# Substitutions in a minibinder against a Rhizoctonia solani protein

The target is a putative transmembrane protein from Rhizoctonia solani, possibly a single domain of it.

Target sequence: MRSDLFASVFLFYLTSLVAGAPAASPKFKHLLTGTIITSPSETTSFIVNPYGHRLTAAGYVGGNWTLAETGEKIADVYPNVGGDSGVQDTTGVLHVDTRMTWKLDDGSYVWMHALGQGVAYQSDDLYIELETDSKKYSWLNNKYFIGLGAFNGAIWTIQLFGKA

Starting binder sequence: MELDKEYEVEIEIKGEKVKVPFIAKSAFEKIRFEHNGKKYLLALNVMNEAGALFDEKDEPVEIKNLKLKKLS

Folding the sequences together gives this model.
Amino acid sequence: MRSDLFASVFLFYLTSLVAGAPAASPKFKHLLTGTIITSPSETTSFIVNPYGHRLTAAGYVGGNWTLAETGEKIADVYPNVGGDSGVQDTTGVLHVDTRMTWKLDDGSYVWMHALGQGVAYQSDDLYIELETDSKKYSWLNNKYFIGLGAFNGAIWTIQLFGKA
Amino acid sequence: MELDKEYEVEIEIKGEKVKVPFIAKSAFEKIRFEHNGKKYLLALNVMNEAGALFDEKDEPVEIKNLKLKKLS
């Protein structure tokens, strides 16, 4: 048996692993769509400071969440509880830091917290955490979510994806 | 954008152009104005030429063609 042959095959395999194939991108499935009605920023919602402009009272007054597959509404946005307290930095990027409560169709609630980056009143990319004690929607717990947000004026639409 | 400078925002409400001057004190501005006897609030992202319009009951109003021009 030639040890050089086995060493060559092993080194080729090892260098293939090290050099190269990139990890596959994680797969995500579109699970929910949110349509969120934002409030006007009526208070002095912006704190101007050396590193950016902080939102203090950009809230949510209504909207809903629907299943992406069927369009069925599963929740209403609980009004006047949540909002965004992110910061738009000196380059014009909004660092989203938003909270929202949903009332599910079984009477349970969802706590939502999202972080991300985008452009206020245009679009954003989100990491989303959800929590609920709903039995029907317990699959919302312990799941990795991302979102793609877009604005049409005061209406914020979020496509919410879970890791497949 | 430049803080403490005069700007003009132009928006289209129901097919009509509305132009509102303002002084930019922040990258986000709240601009109140009257048009055809109705009061509005424009929440404006000055840096990125985007915004949301609300009526006096804080209900969303559709806007189109939002444009920003520095006047000074």
């Amino acid at each position: 048996m030639r040890s050089d042959l086995f060493a060559s095959v092993f080194l080729f395999y090892l260098t293939s692993l090290v050099a190269g194939a990139p990890a596959a991108s994680p797969k995500f499935k579109h699970l929910l769509t949110g349509t969120i009605i934002t409030s006007p920023s009526e208070t002095t919602s912006f704190i101007v400071n050396p590193y950016g402009h902080r939102l203090t009272a950009a809230g949510y007054v209504g909207g809903n969440w629907t299943l992406a597959e069927t369009g069925e509404k599963i929740a209403d946005v609980y009004p006047n509880v949540g909002g965004d307290s992110g910061v738009q930095d000196t380059t014009g990027v909004l660092h989203v830091d938003t909270r929202m409560t949903w009332k599910l169709d079984d009477g349970s609630y969802v706590w939502m917290h999202a972080l991300g980056q985008g452009v206020a009143y245009q679009s954003d990319d989100l990491y989303i955490e959800l929590e609920t004690d709903s039995k029907k929607y317990s699959w919302l717990n312990n799941k990795y979510f991302i979102g793609l947000g877009a604005f049409n004026g005061a209406i914020w639409t979020i496509q919410l994806f879970g890791k497949a | 954008m430049e803080l403490d400078k005069e700007y003009e925002v132009e928006i289209e409400i129901k097919g009509e152009k509305v132009k509102v001057p303002f002084i930019a004190k922040s990258a986000f501005e709240k601009i109140r104005f009257e048009h055809n006897g109705k009061k509005y609030l424009l929440a404006l992202n000055v840096m990125n030429e985007a915004g949301a319009l609300f009526d006096e009951k804080d209900e969303p109003v559709e806007i189109k063609n939002l444009k920003l021009k520095k006047l000074s």

All structures and binding changes here are computed predictions, not laboratory measurements.

## 1. p.Phe28Leu and p.Pro60Arg

Compared with the starting binder, the first template, this mutant is predicted to reduce affinity sharply. In the template, Phe28 extends from strand 3 against target Phe46, His53, Leu55, Gln88 and Ala120, while loop residue Pro60 rests on target Ala154. The mutant cannot be placed reliably. Leucine may underfill the broad patch, or charged arginine may suit the small nonpolar contact poorly.

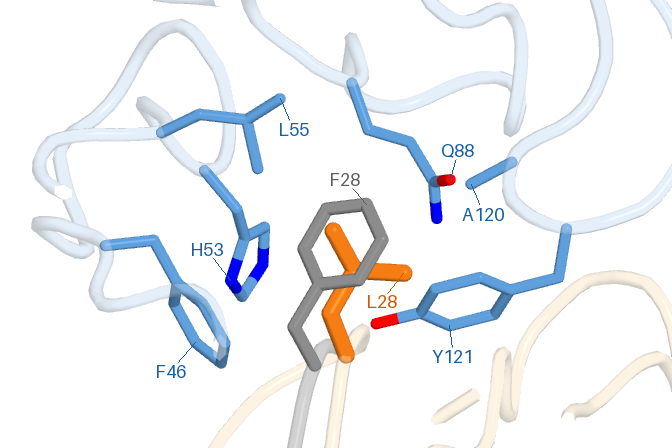
Position 28 in p.Phe28Leu near target Phe46, His53 and Leu55, with the old side chain gray, the new one orange and target residues blue. The close-ups each come from a single predicted structure, whose polar contacts are dashed; the text follows the consensus of the predictions, so the two can differ.

## 2. p.Asn48Ser

Predicted affinity for this mutant stays about the same. Binder Asn48, in a loop, hydrogen-bonds to the backbone of target Gly92 and touches target Val119. The shorter serine loses both but keeps the bond from its own backbone to target Gln122, and binder Ser26 gains contact with target Phe46. The amide seems dispensable, and the template is unchanged.

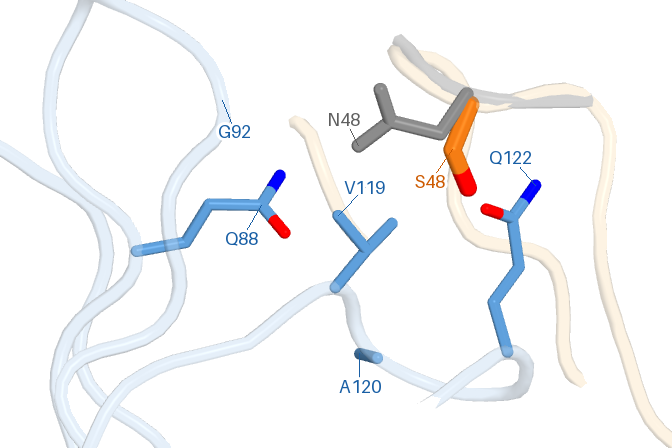
p.Asn48Ser beside target Gly92, Val119 and Gln122.

## 3. p.Ala52Thr

I'd call p.Ala52Thr a loser for predicted binding. Binder Ala52, on strand 5, fits against target Tyr121, Gly153 and Ala154. With threonine, no dependable binding mode emerges. A branched, polar side chain may sit badly where a methyl group lets the surfaces approach closely. Alanine stays.

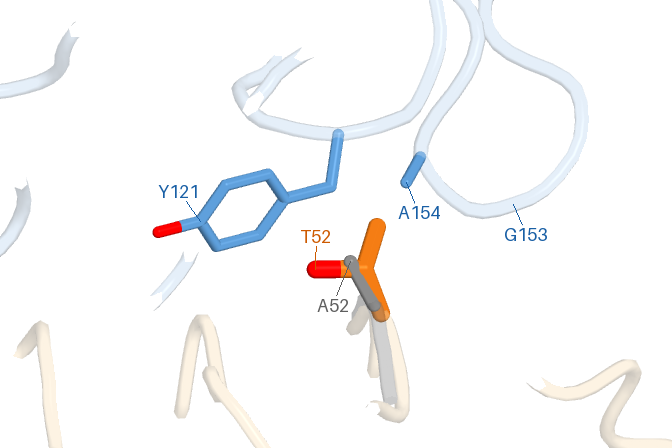
p.Ala52Thr with target Tyr121, Gly153 and Ala154.

## 4. p.Phe54Tyr

The modelled affinity of this mutant, set against the template, comes out ahead. Binder Phe54, on strand 5, lies on target Pro40 and Ala154. Tyrosine keeps that packing, adds target Ser39, and hydrogen-bonds to both the backbone and side chain of target Thr38. Binder Leu3 also reaches target His53. The added hydroxyl probably pays off by finding polar partners without displacing the ring. This mutant becomes the template.

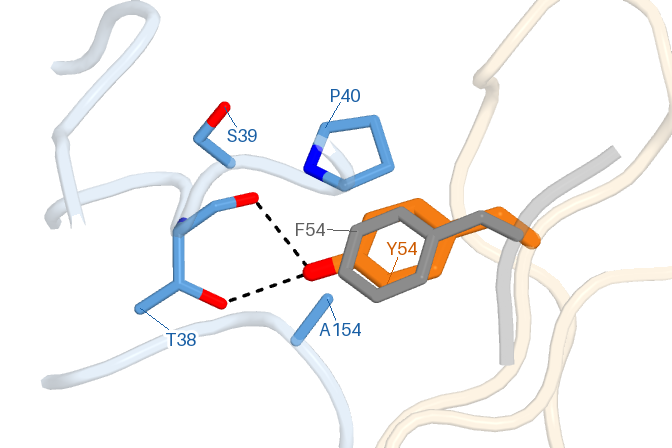
p.Phe54Tyr with target Thr38, Ser39, Pro40 and Ala154.

## 5. p.Ser26Trp and p.Met47Leu

This pair of loop substitutions is predicted to reduce affinity greatly. Binder Ser26 touches target Phe46, whereas tryptophan lies on target His53, and binder Leu3 and Ala27 lose their hold on that histidine. Binder Met47 packs against target Gln88 and Gly92, but leucine only grazes Gly92. The indole may crowd out its neighbors, and leucine may lack the necessary reach. Neither is kept.

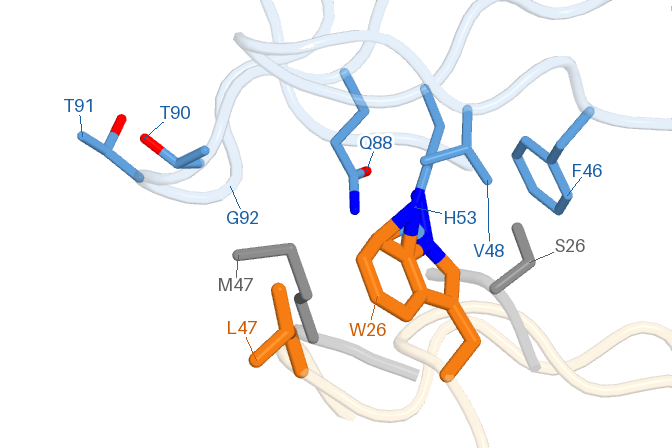
p.Met47Leu and p.Ser26Trp near target Phe46, His53, Gln88 and Gly92.

## 6. p.Phe28His and p.Tyr54Phe

Predicted affinity goes down steeply. Binder His28 still touches target Phe46 and hydrogen-bonds to target Gln88, but gives up phenylalanine's packing on target Leu55 and Ala120. Restoring binder Phe54 removes the bonds to target Thr38, undoing the gain of mutant 4. The smaller, more polar ring at 28 probably adds to the cost. The template stands.

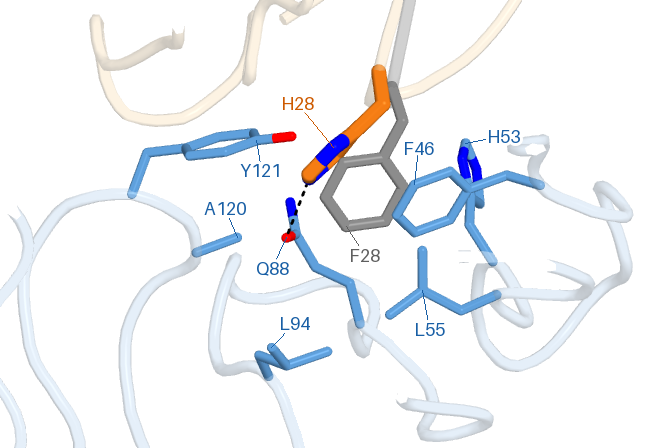
p.Phe28His among target Phe46, Leu55, Gln88 and Ala120.

## 7. p.Glu29Val

I'd call this substitution neutral for predicted binding. Binder Glu29, on strand 3, has no persistent contact with the target, and valine merely brushes target Phe46. Valine generally suits strands, but this position seems too peripheral to matter much by itself. The template keeps glutamate.

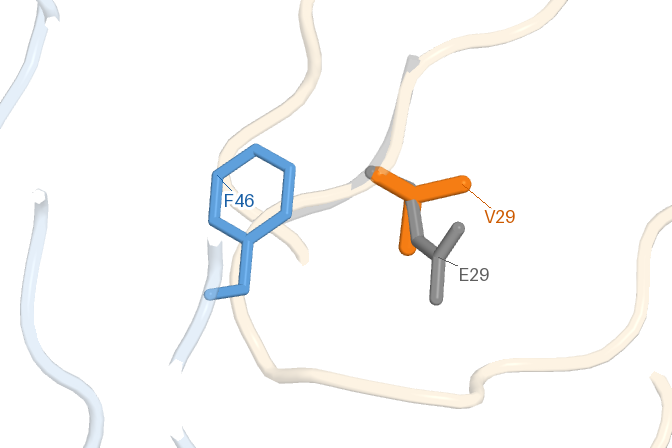
p.Glu29Val near target Phe46.

## 8. p.Met47Gln and p.Pro60Lys

Against the template, computed affinity comes out far behind. Binder Met47 and Pro60 had packed on target Gln88 and Gly92 and on target Ala154, respectively; the mutant has no trustworthy placement. Both substitutions put polar groups where nonpolar side chains lay, and lysine also loosens a loop that proline restrains. Either could be responsible, and both are dropped.

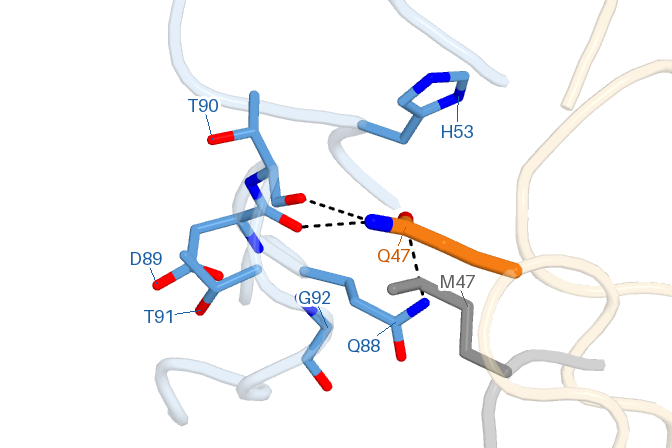
p.Met47Gln beside target Gln88, Thr90, Thr91 and Gly92.

## 9. p.Leu3Val and p.Lys25Arg

Relative to the template, this mutant is predicted to reduce affinity. Binder Leu3 leans on target His53, and binder Lys25 skims target Val48. Neither replacement in these loops keeps a lasting contact. Valine may be too short to reach the histidine, though arginine's share of the loss is unknown. The template is retained.

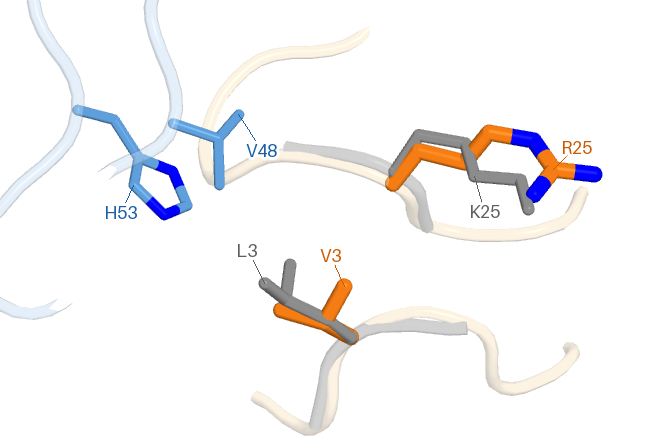
p.Leu3Val and p.Lys25Arg near target Val48 and His53.

## 10. p.Asn45Leu and p.Pro60Tyr

Predicted affinity falls a long way. Binder Asn45, on strand 4, hydrogen-bonds to target Gln88 and the backbone of target Ala120, which leucine's side chain cannot do despite its similar size. Tyrosine puts a bulky ring where binder Pro60 met target Ala154. With no convincing arrangement of the complex, the cause remains open. The mutant is set aside.

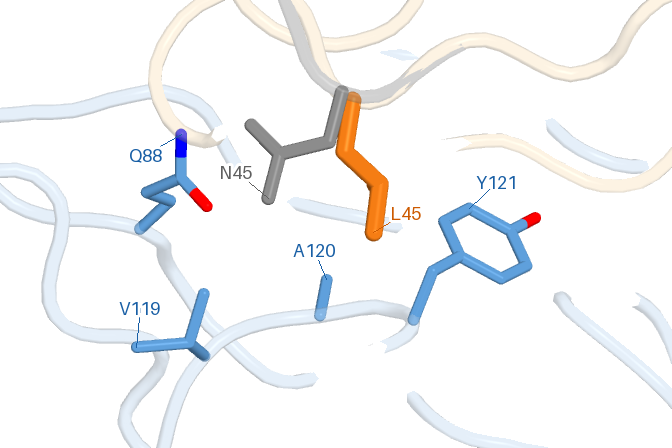
p.Asn45Leu, overlaid on the earlier design's pose, with target Gln88 and Ala120.

## 11. p.Glu29Val and p.Asn48Ser

I'd call this combination a winner for predicted binding. Binder Val29 makes no sustained target contact. Ser48 trades asparagine's contacts with target Gly92 and Val119 for a hydrogen bond to the backbone of target Ala120, keeping its backbone bond to target Gln122. Binder Asn45 gives up its own bond to Ala120 and settles against target Tyr121.

A small hydroxyl side chain may let this loop seat better. However, each substitution was neutral alone, serine on a template lacking Tyr54, so neither earns sole credit. Both enter the template.

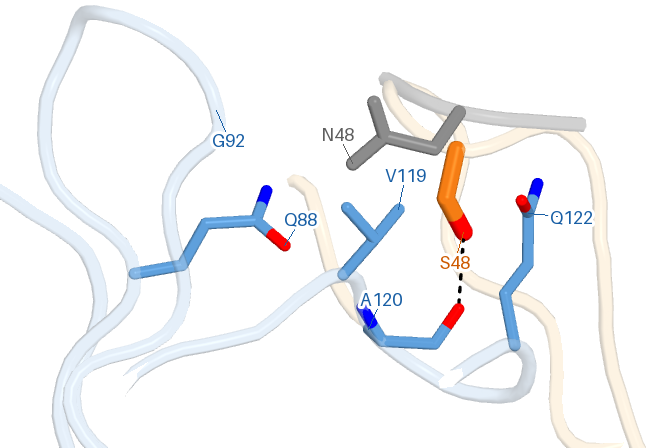
p.Asn48Ser with target Gly92, Val119, Ala120 and Gln122.

## 12. p.Phe28Trp and p.Asp58Tyr

The modelled affinity of this mutant comes out ahead of the template's. Binder Trp28 retains phenylalanine's partners, extends to target His53, Leu94 and Tyr121, and hydrogen-bonds to the His53 backbone. Indole offers both a wider face and an NH donor, which plausibly suits this mostly nonpolar patch.

In a binder loop, Asp58 had touched target Pro40; tyrosine instead packs against target Glu42 and hydrogen-bonds to it, also removing a negative charge near that glutamate. Binder Lys30 gains contacts with target Thr44 and Phe46. The contributions cannot be separated, and both substitutions are carried forward.

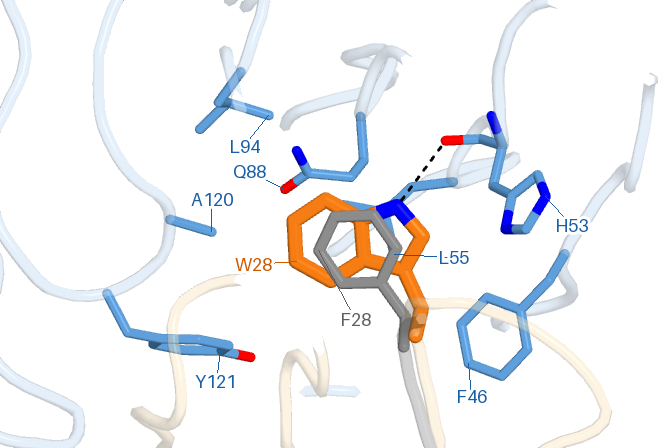
p.Phe28Trp among target Phe46, His53, Leu55, Leu94 and Tyr121.

## 13. p.Trp28Tyr and p.Tyr58Ala

Compared with the new template, this pair is predicted to weaken affinity severely. Binder Tyr28 covers only target Phe46, Leu55 and Ala120, without the bond to target His53. Binder Ala58 loses target Glu42 and scarcely reaches target Pro40. Contacts from binder Leu3, Ser26 and Ala27 also fall away, suggesting a wider loosening. The template is unchanged.

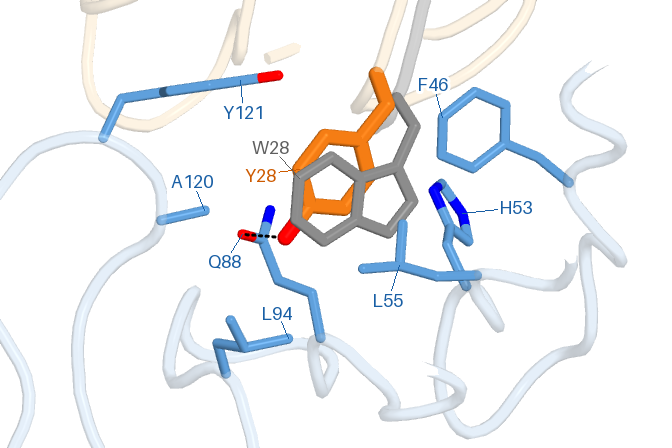
p.Trp28Tyr with target Phe46, His53, Leu55 and Ala120.

## 14. p.Lys25Thr and p.Ala27Tyr

Predicted affinity holds roughly level. Binder Thr25, like lysine, only skims target Val48. Binder Tyr27 repeats alanine's packing on target His53 and Gln88 and its backbone bond to His53. That histidine gains a hydrogen bond from binder Ser26 and loses the one from binder Trp28. The loop seems to tolerate the extra bulk without profiting from it, and neither substitution is adopted.

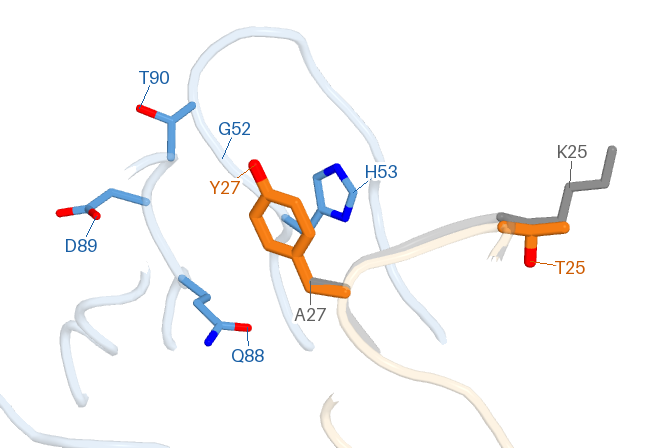
p.Ala27Tyr and p.Lys25Thr near target His53 and Gln88.

## 15. p.Trp28Phe and p.Ala52Val

I'd call this mutant a heavy loser for predicted binding. Binder Phe28 lacks tryptophan's contacts with target His53 and Leu94, including the hydrogen bond. Binder Val52 touches the same target residues as alanine, so its contacts reveal no defect, although it is branched like the threonine of mutant 3. Lost coverage, crowding or both may be involved. The template stays.

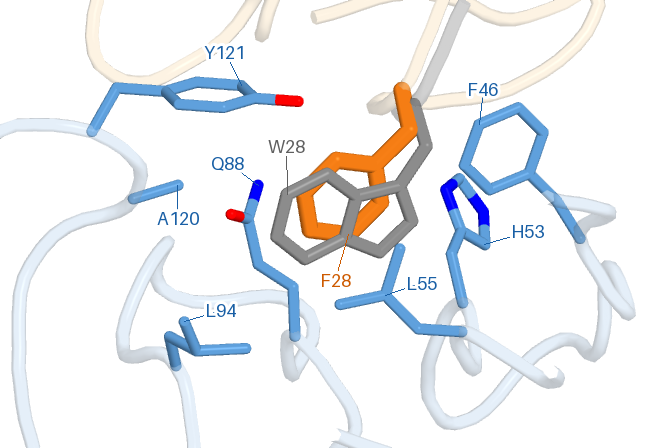
p.Trp28Phe among target Phe46, His53, Leu94 and Tyr121.

## 16. p.Ala43Met and p.Tyr54Arg

Set against the template, computed affinity comes out well behind. On binder strand 4, Ala43 lightly touches target Pro40 and Tyr121, while methionine packs on target Phe46 and Tyr121. Binder Arg54 preserves the hydrogen bonds to target Thr38 but loses packing on Thr38 and target Ala154. Those bonds may need a ring alongside them, or methionine may wedge the surfaces apart. Neither is retained.

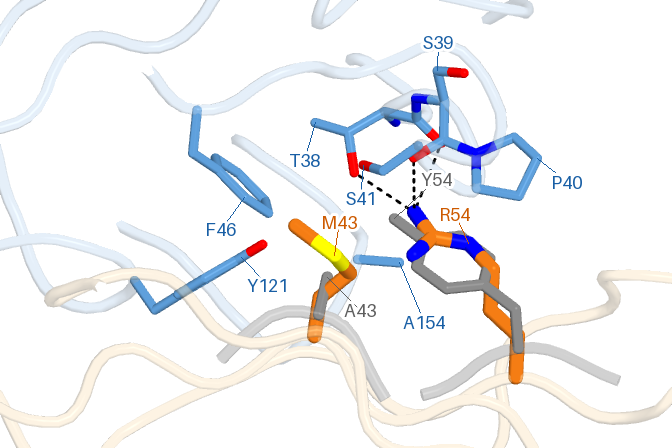
p.Tyr54Arg and p.Ala43Met with target Thr38, Pro40, Phe46, Tyr121 and Ala154.

## 17. p.Asn45Glu and p.Tyr58Val

This mutant is predicted to lower affinity relative to the template. Binder Glu45 still lies against target Ala120 and Tyr121 but touches target Gln88 without hydrogen-bonding to it, possibly leaving a charge poorly satisfied. Binder Val58 loses target Glu42 and only grazes target Ser39. Either lost bond could matter, and the template remains.

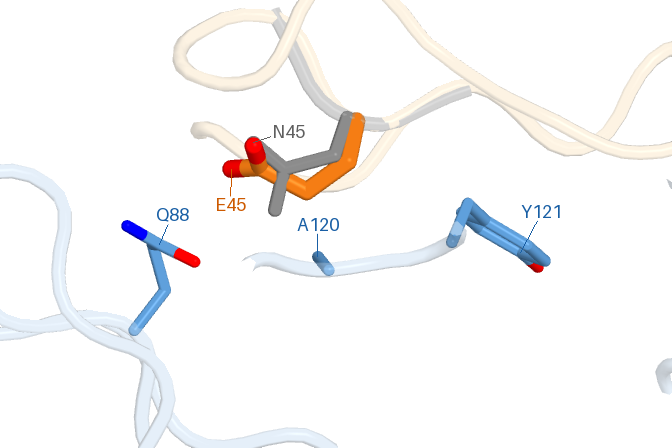
p.Asn45Glu beside target Gln88, Ala120 and Tyr121.

## The final design

Mutant 12 is the best overall, carrying p.Phe28Trp, p.Glu29Val, p.Asn48Ser, p.Phe54Tyr and p.Asp58Tyr. Its interface is modelled with confidence, and its predicted binding is far better than the starting binder's.

Final binder sequence: MELDKEYEVEIEIKGEKVKVPFIAKSAWVKIRFEHNGKKYLLALNVMSEAGALYDEKYEPVEIKNLKLKKLS

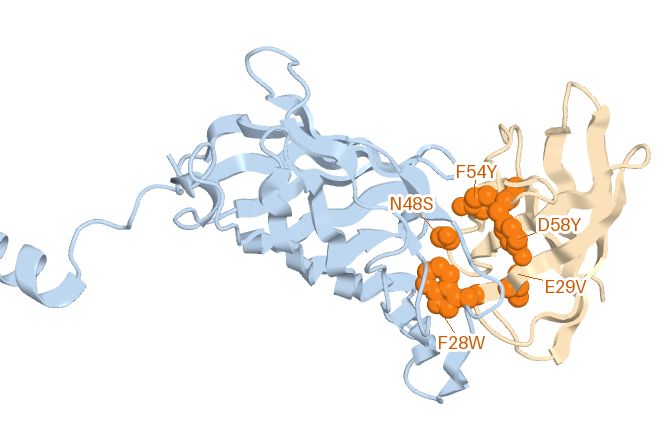
The final complex, with the target pale blue, the binder pale orange and side chains that differ from the start as orange spheres.

## What this target wants from a binder

The predictions favor a large aromatic at binder position 28, tryptophan among those tried, covering the target patch around Phe46, Leu55 and Leu94 and bonding to the His53 backbone. They favor tyrosine at binder 54, with its ring on target Pro40 and Ala154 and its hydroxyl at target Thr38. Binder Tyr58 against target Glu42 also features, though its benefit was never isolated from Trp28's.

Around target Gln88 and Ala120 to Gln122, the favored binder has small, neutral hydrogen-bonding residues, Asn45 and Ser48, the latter adopted together with Val29. Alanine at binder 52 fits close to target Tyr121, Gly153 and Ala154. Binder Leu3, Met47 and Pro60 supply packing that appears worth keeping, while positions 25 and 27 seem more tolerant.

The predictions disfavor branching at binder 52 and removing the hydroxyl at 54. More tentatively, because these were tested only in pairs, they argue against smaller side chains at 28 or 58, bulk at 26 or 43, leucine or glutamate at 45, and replacing Leu3, Met47 or Pro60.